User: Which surface of this bacterial flavodoxin-like domain-containing protein does the nanobody cover?

Target: MNKVNIVYYTFTGNTLRMVKAFEKGLQEAGVPFKSYSVVELKNDDEAFDCEILALASPANQTEAIEKEYFQPFMKRNAERFKDKKIYLFGTFGWGTGLYMSHWIKEVEELGAKIVELPMACKGSPNSETKEKLQEIAKKIATM

Starting nanobody: QVQLVESGGGLVQPGRSLRLSCAASGYNFAIFDHAWYRQAPGKQRELVASIDPYGSTKYADSVKGRFTISRDNGKNTVYLQMNSLKPEDTAVYYCNVFKGRYWGQGTQVTVSS

Folding the sequences together gives this model.
Amino acid sequence: MNKVNIVYYTFTGNTLRMVKAFEKGLQEAGVPFKSYSVVELKNDDEAFDCEILALASPANQTEAIEKEYFQPFMKRNAERFKDKKIYLFGTFGWGTGLYMSHWIKEVEELGAKIVELPMACKGSPNSETKEKLQEIAKKIATM
Amino acid sequence: QVQLVESGGGLVQPGRSLRLSCAASGYNFAIFDHAWYRQAPGKQRELVASIDPYGSTKYADSVKGRFTISRDNGKNTVYLQMNSLKPEDTAVYYCNVFKGRYWGQGTQVTVSS
Repeated sequence: MNKVNIVYYTFTGNTLRMVKAFEKGLQEAGVPFKSYSVVELKNDDEAFDCEILALASPANQTEAIEKEYFQPFMKRNAERFKDKKIYLFGTFGWGTGLYMSHWIKEVEELGAKIVELPMACKGSPNSETKEKLQEIAKKIATM
Repeated sequence: QVQLVESGGGLVQPGRSLRLSCAASGYNFAIFDHAWYRQAPGKQRELVASIDPYGSTKYADSVKGRFTISRDNGKNTVYLQMNSLKPEDTAVYYCNVFKGRYWGQGTQVTVSS
């Protein structure tokens, strides 16, 4: 069983809806977890006190993660990602979700270990997407 | 569920062509690199070709100029066009996503007179 923390940014609420579905999967697996809004996060150490860190950011346009809070969070913690087990998810509004492709490359260059296929959802998550996130969360919790 | 299903293998004579397909489901196909690997009897599985989300490709030296990897994001399908086939291309061909985590069942390609 893995302790899982979540750091997220949400603008319209779509990413938060994904976070809630992921949390439901963790709750059903019975593992400890805590979610942190990157906007309100005061102490990064608390977020990293986990075996697996889930990161949830919407796209900033088409090619990057959210730029005001999430990009600086990644940069100031860059060395903490070496060998860190992580999971990536989020939402995009336009295109095919290529911001996630770029984010995957970025975290791999930092030395992170992505534990499951990241999920990028266009717009608001439907019931199928929420169910997939719940199942991914259970898998991550028990791997 | 992540699923990868290869098709299009067979027995062909040297110099002929085959086109392999890999139908993918259960994940966001468009954002990941995809690859074809092959494994000949008694040998280790080797990378044949890969394609990134932007369509940029890489090839093993042994297949450059003869094989073409492509993708259709609308159909969630990766293709391998294999031209000018040689007996050395005989192998089971596997579709892959997520750095060796998810594999198809493989499709046999046999090139023989």

Reply: It covers the target's helix from L98 to E108, the loop from I114 to P118, and the neighboring T96, G97 and A120. The binder's CDR1 spans the middle, CDR2 meets the helix, and CDR3 lies along the loop and reaches E108. Numbering runs sequentially along each chain, without an antibody scheme. All structures and binding effects here come from computation, not experiment.

User: Taking changes as binder positions, and the incumbent as the best design so far, what does I31->V do?

Reply: Predicted binding is essentially unchanged, so the starting design remains the incumbent. Like isoleucine, valine rests against the target's G97 and M100 and makes a backbone hydrogen bond to S101. The extra carbon seems dispensable.

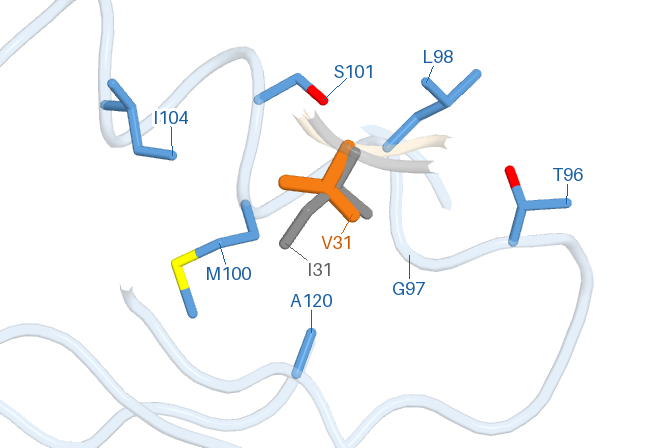
I31->V near the target's G97, M100 and S101, with the old side chain gray, the new one orange and target residues blue. Each close-up shows one of several predicted models, with close polar atoms joined by dashes; a bond that most other predictions lack is treated as absent in the text.

User: What about N28->Y?

Reply: It is predicted to improve binding, and becomes the incumbent. Asparagine offers a hydrogen bond to the backbone of the target's A120. Tyrosine instead lies against F92, T96 and A120 and bonds to the T96 backbone, while the binder's Y102 gains a hydrogen bond to the target's K139. Covering this partly nonpolar patch with a ring probably explains the gain.

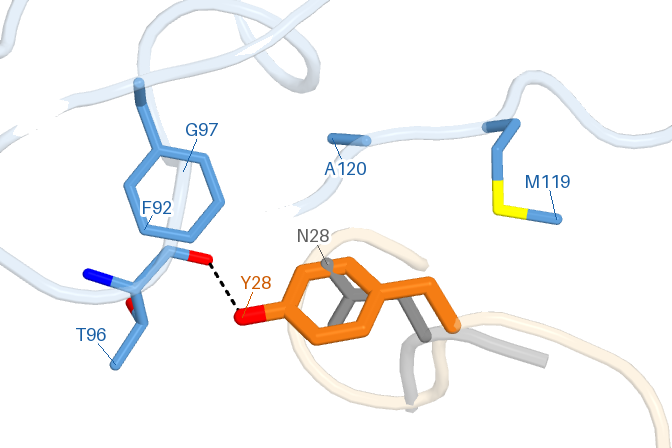
N28->Y beside the target's F92, T96 and A120.

User: How does I31->S compare?

Reply: This is expected to be a much weaker binder. Serine hydrogen-bonds to the target's T96 backbone and still touches G97, but loses M100 and the bond to S101. The binder's Y28 also loses its bond to T96, and R101 its salt bridge to the target's E116. Since valine is tolerated, the position appears to need a nonpolar side chain against M100.

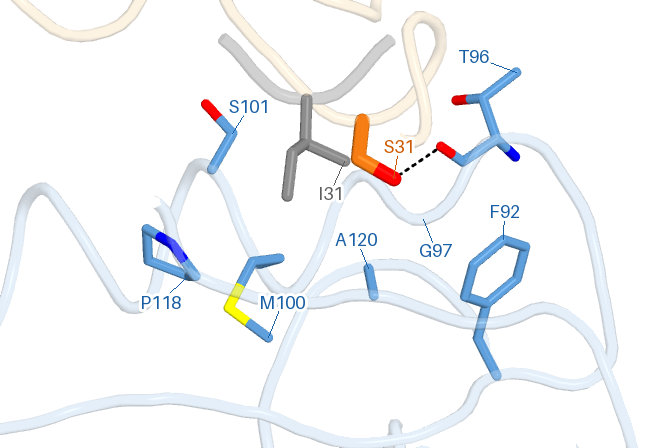
I31->S among the target's T96, G97, M100 and S101.

User: And Y27->V, also in CDR1?

Reply: That change is expected to hurt badly. Valine still touches the target's L117, as tyrosine does, so the local contacts explain little. Farther away, the binder's R101 and Y102 lose their polar links to the target's E116 and K139, respectively. The ring may help hold the binder in position.

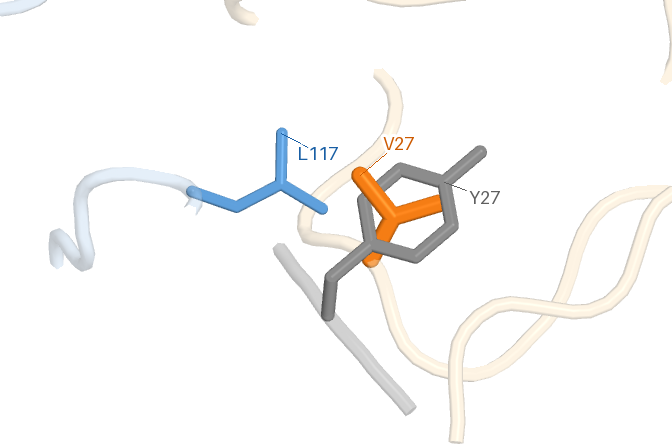
Y27->V next to the target's L117.

User: What happens with F32->R + K99->G + Y102->W?

Reply: Together they are predicted to impair binding severely, and the model cannot place the variant reliably. In the incumbent, F32 covers the target's I104, L117 and P118, K99 pairs with E108, and Y102 hydrogen-bonds to E116 and K139. Putting a charge on a nonpolar patch or removing those polar partners could be costly, but no single change can be blamed.

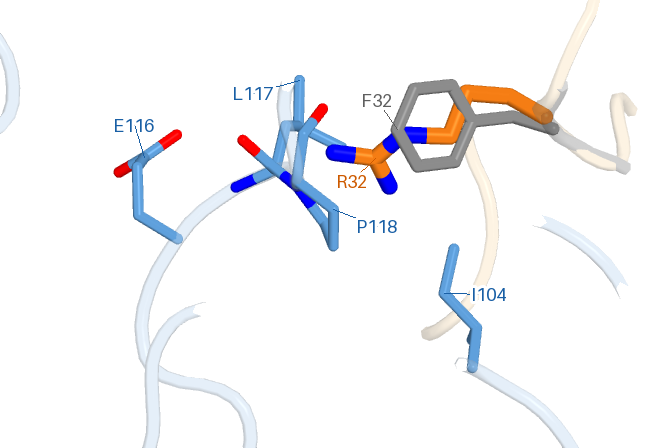
F32->R, with the variant laid onto the earlier design's pose, near the target's I104, L117 and P118.

User: Over in CDR2, what does Y54->W do?

Reply: It is expected to help, and this design takes over as incumbent. Tyrosine touches the target's L98 and H102, hydrogen-bonding to the latter. Tryptophan gives up that bond but extends its coverage to S101 and K105. The broader ring on the helix seems to outweigh both that loss and the loss of the salt bridge from the binder's R101 to the target's E116.

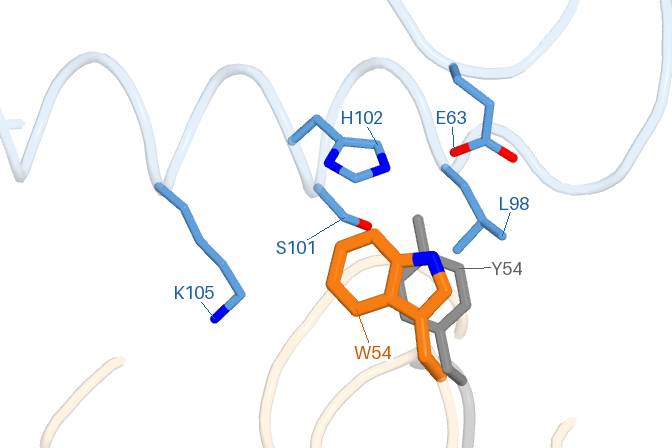
Y54->W against the target's L98, S101, H102 and K105.

User: And F98->S in CDR3?

Reply: Predicted binding stays about level, and the incumbent stands. Phenylalanine contacts the target's I114, L117 and P118, whereas serine only grazes L117. The binder's R101 now leans on L117, perhaps compensating. A residue can evidently touch a good deal of surface without being essential in the predictions.

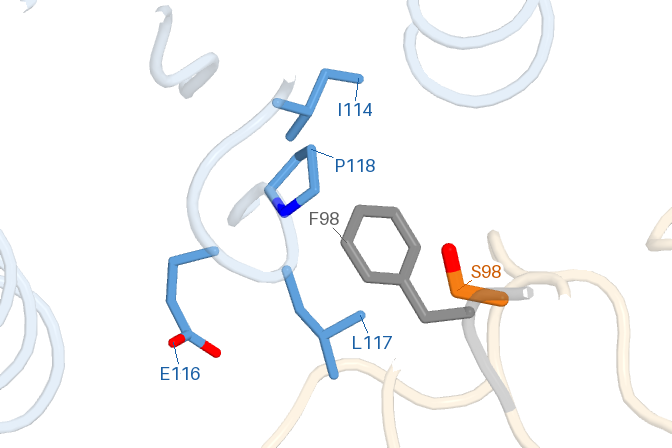
F98->S near the target's I114, L117 and P118.

User: How does Y28->F + F32->L + R101->F fare?

Reply: The combination is expected to be a stronger binder and becomes the incumbent. F28 keeps the target's F92 and A120 but lets go of T96. L32 retains only L117, while the binder's F98 picks up I104. F101 replaces arginine's hydrogen bonds to the backbone of the target's I114 and V115 with a ring lying along I114 through L117. More nonpolar coverage of that loop is a plausible reason, though the credit belongs to the set.

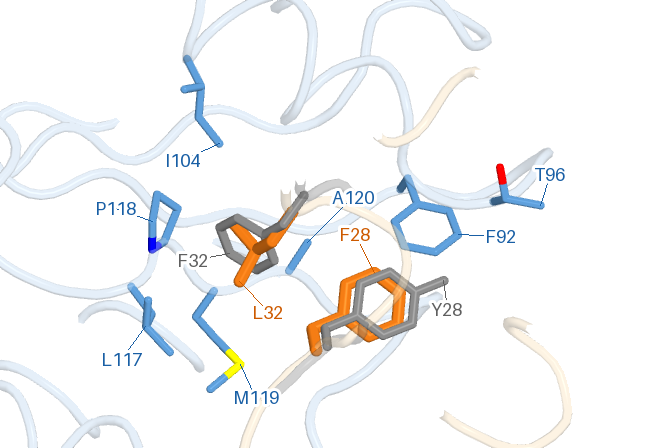
Y28->F + F32->L near the target's F92, I104, L117, P118 and A120.

User: What does Y27->S do to that design?

Reply: It is predicted to impair binding sharply. Serine loses the target's L117 and merely brushes K132. The binder's F28 shifts from the target's F92 to M119, and W54 loses L98. As with valine, a smaller side chain here seems to unsettle distant contacts.

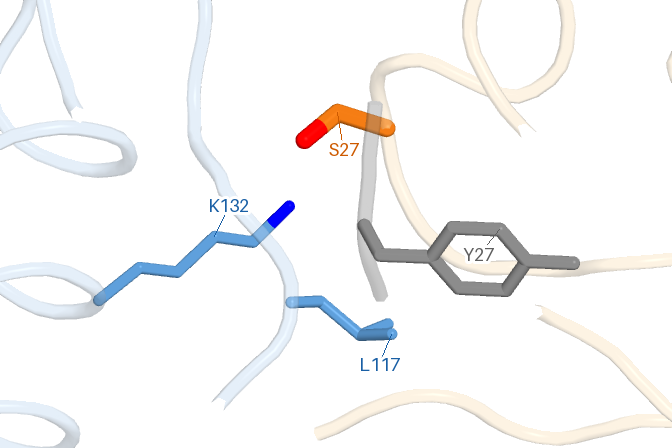
Y27->S with the target's L117 and K132.

User: And its neighbor, G26->V?

Reply: A far weaker binder is expected. Glycine only skims the target's K132. Valine takes up contact with L117, while the binder's Y27 leaves L117 for M119 and K132. Glycine allows backbone shapes that valine resists, so it may be what lets the tyrosine sit on L117.

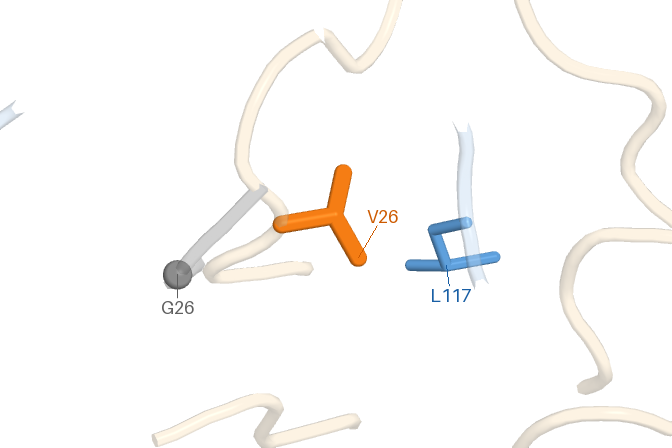
G26->V near the target's L117, with the old binder laid onto the new pose.

User: What about P53->Y + F98->L + F101->Y?

Reply: These changes are expected to hurt considerably. Proline touches just the target's S101, whereas Y53 spreads over L98, S101, H102 and K105, and the binder's W54 loses S101 and H102. Leucine at binder position 98 keeps only the target's L117. Y101 preserves the loop contacts and adds a hydrogen bond to the I114 backbone. Competition with W54 is a possible cause, but this design does not isolate it.

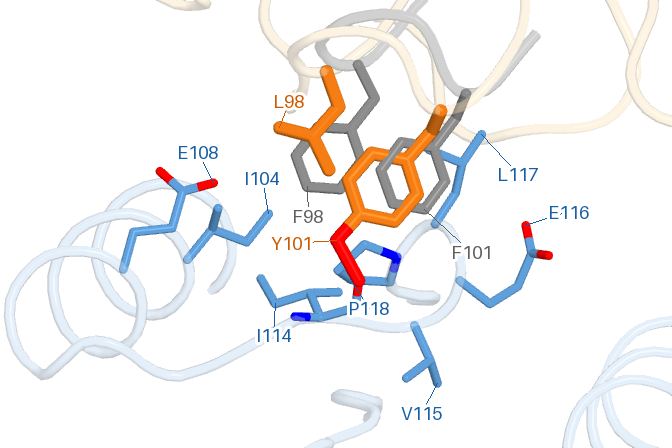
F101->Y + F98->L along the target's I104 and I114 through P118.

User: How about W54->Y + F98->W + F101->R?

Reply: The prediction is that they greatly impair binding. Y54 regains its hydrogen bond to the target's H102 but gives up S101 and K105. W98 touches the same residues as phenylalanine. R101 bonds to the target's V115 backbone and pairs with E116, yet sits near the like-charged K139. Reversing Y54->W probably contributes, though the shares are unknown.

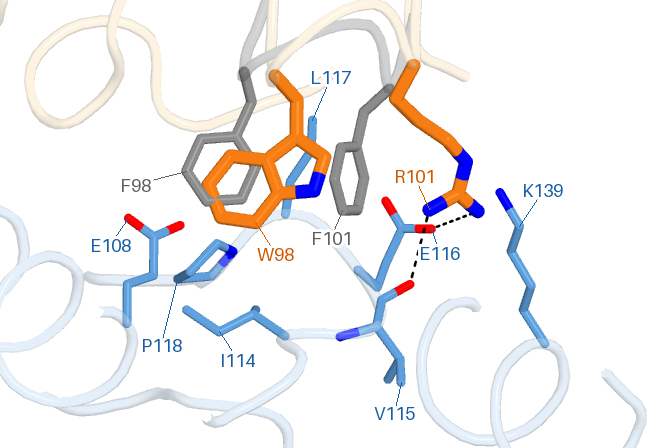
F98->W + F101->R near the target's I114 through P118 and K139.

User: What does Y102->I do?

Reply: It is expected to hurt. Tyrosine lies against the target's E116 and L117 and hydrogen-bonds to E116 and K139. Isoleucine has no polar group to offer and hardly reaches L117. This charged edge of the site seems to suit a ring carrying a hydroxyl.

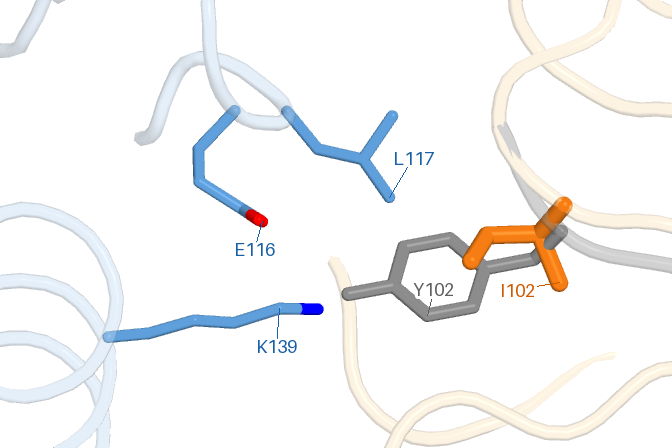
Y102->I beside the target's E116, L117 and K139.

User: And Y27->W?

Reply: This design is expected to be a weaker binder. Tryptophan keeps the target's L117 and adds M119, K132 and I136, but the binder's F28 loses F92 and picks up L117. The larger ring may displace its neighbor. It costs less than valine or serine, consistent with a preference for an aromatic of tyrosine's size.

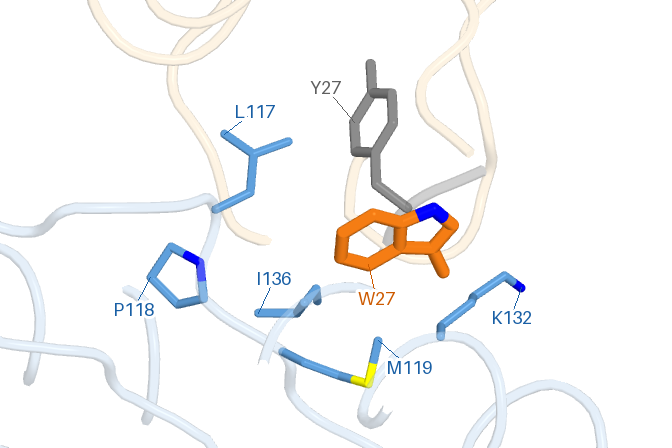
Y27->W among the target's L117, M119, K132 and I136.

User: What happens with P53->F?

Reply: It is predicted to impair binding substantially. Phenylalanine extends from the target's S101 to L98, H102 and K105, while the binder's W54 loses S101 and K105. The two rings apparently compete for the same helix face, echoing the design with Y53. Losing proline's backbone constraint may also matter.

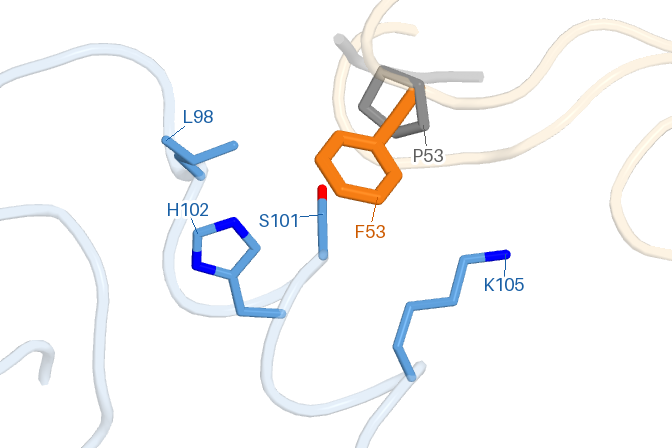
P53->F against the target's L98, S101, H102 and K105.

User: And P53->M + F101->I + Y102->I?

Reply: They are expected to hurt a great deal. Methionine touches the target's S101, as proline does. I101 keeps E116 and L117 but loses I114 and V115, and I102 forfeits the hydrogen bonds to E116 and K139. The binder's L32 also leaves the target's L117. Y102->I is unfavorable alone, so it likely contributes, but the other changes cannot be separated.

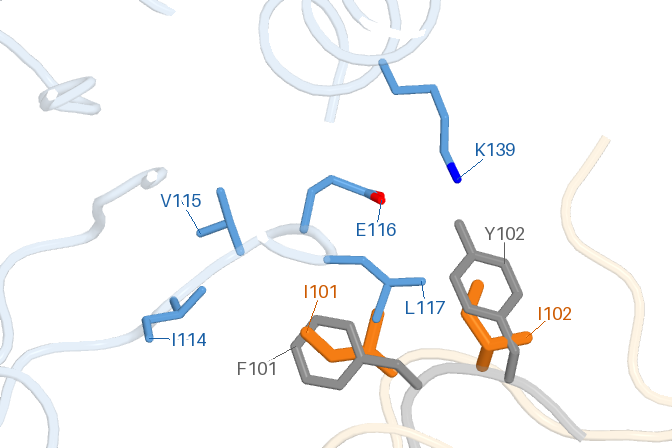
F101->I + Y102->I along the target's I114 through L117 and K139.

User: Which design comes out best overall?

Reply: The incumbent, which carries N28->F + F32->L + Y54->W + R101->F relative to the start. It is expected to be a much stronger binder than the starting nanobody, and its interface is predicted with confidence.

Its sequence is: QVQLVESGGGLVQPGRSLRLSCAASGYFFAILDHAWYRQAPGKQRELVASIDPWGSTKYADSVKGRFTISRDNGKNTVYLQMNSLKPEDTAVYYCNVFKGFYWGQGTQVTVSS

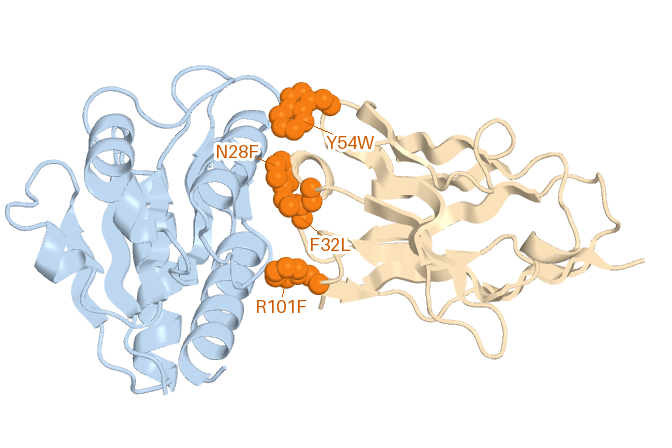
The whole final complex, with the target pale blue, the binder pale orange and side chains that differ from the start as orange spheres.

User: So what does this target want from a binder?

Reply: The predictions favor broad, largely nonpolar coverage with polar contacts at the edge. In CDR1, that means Y27 on the target's L117, an aromatic at position 28 against F92 and A120, and isoleucine or valine at 31 against M100. In CDR2, they favor W54 across the target's helix from L98 to K105. In CDR3, they favor Y102 bonding to the target's E116 and K139.

The binder's L32 and F101 suit the loop around the target's L117, though they are supported only as part of a combination. The binder's K99 pairs with the target's E108 but is never changed alone, and position 98 tolerates serine in the one background tried.

The predictions argue against shrinking or enlarging the binder's Y27, putting serine at 31, replacing Y102 with isoleucine, or adding bulk at G26 and P53. They favor new contacts that leave the neighboring side chains seated on the target.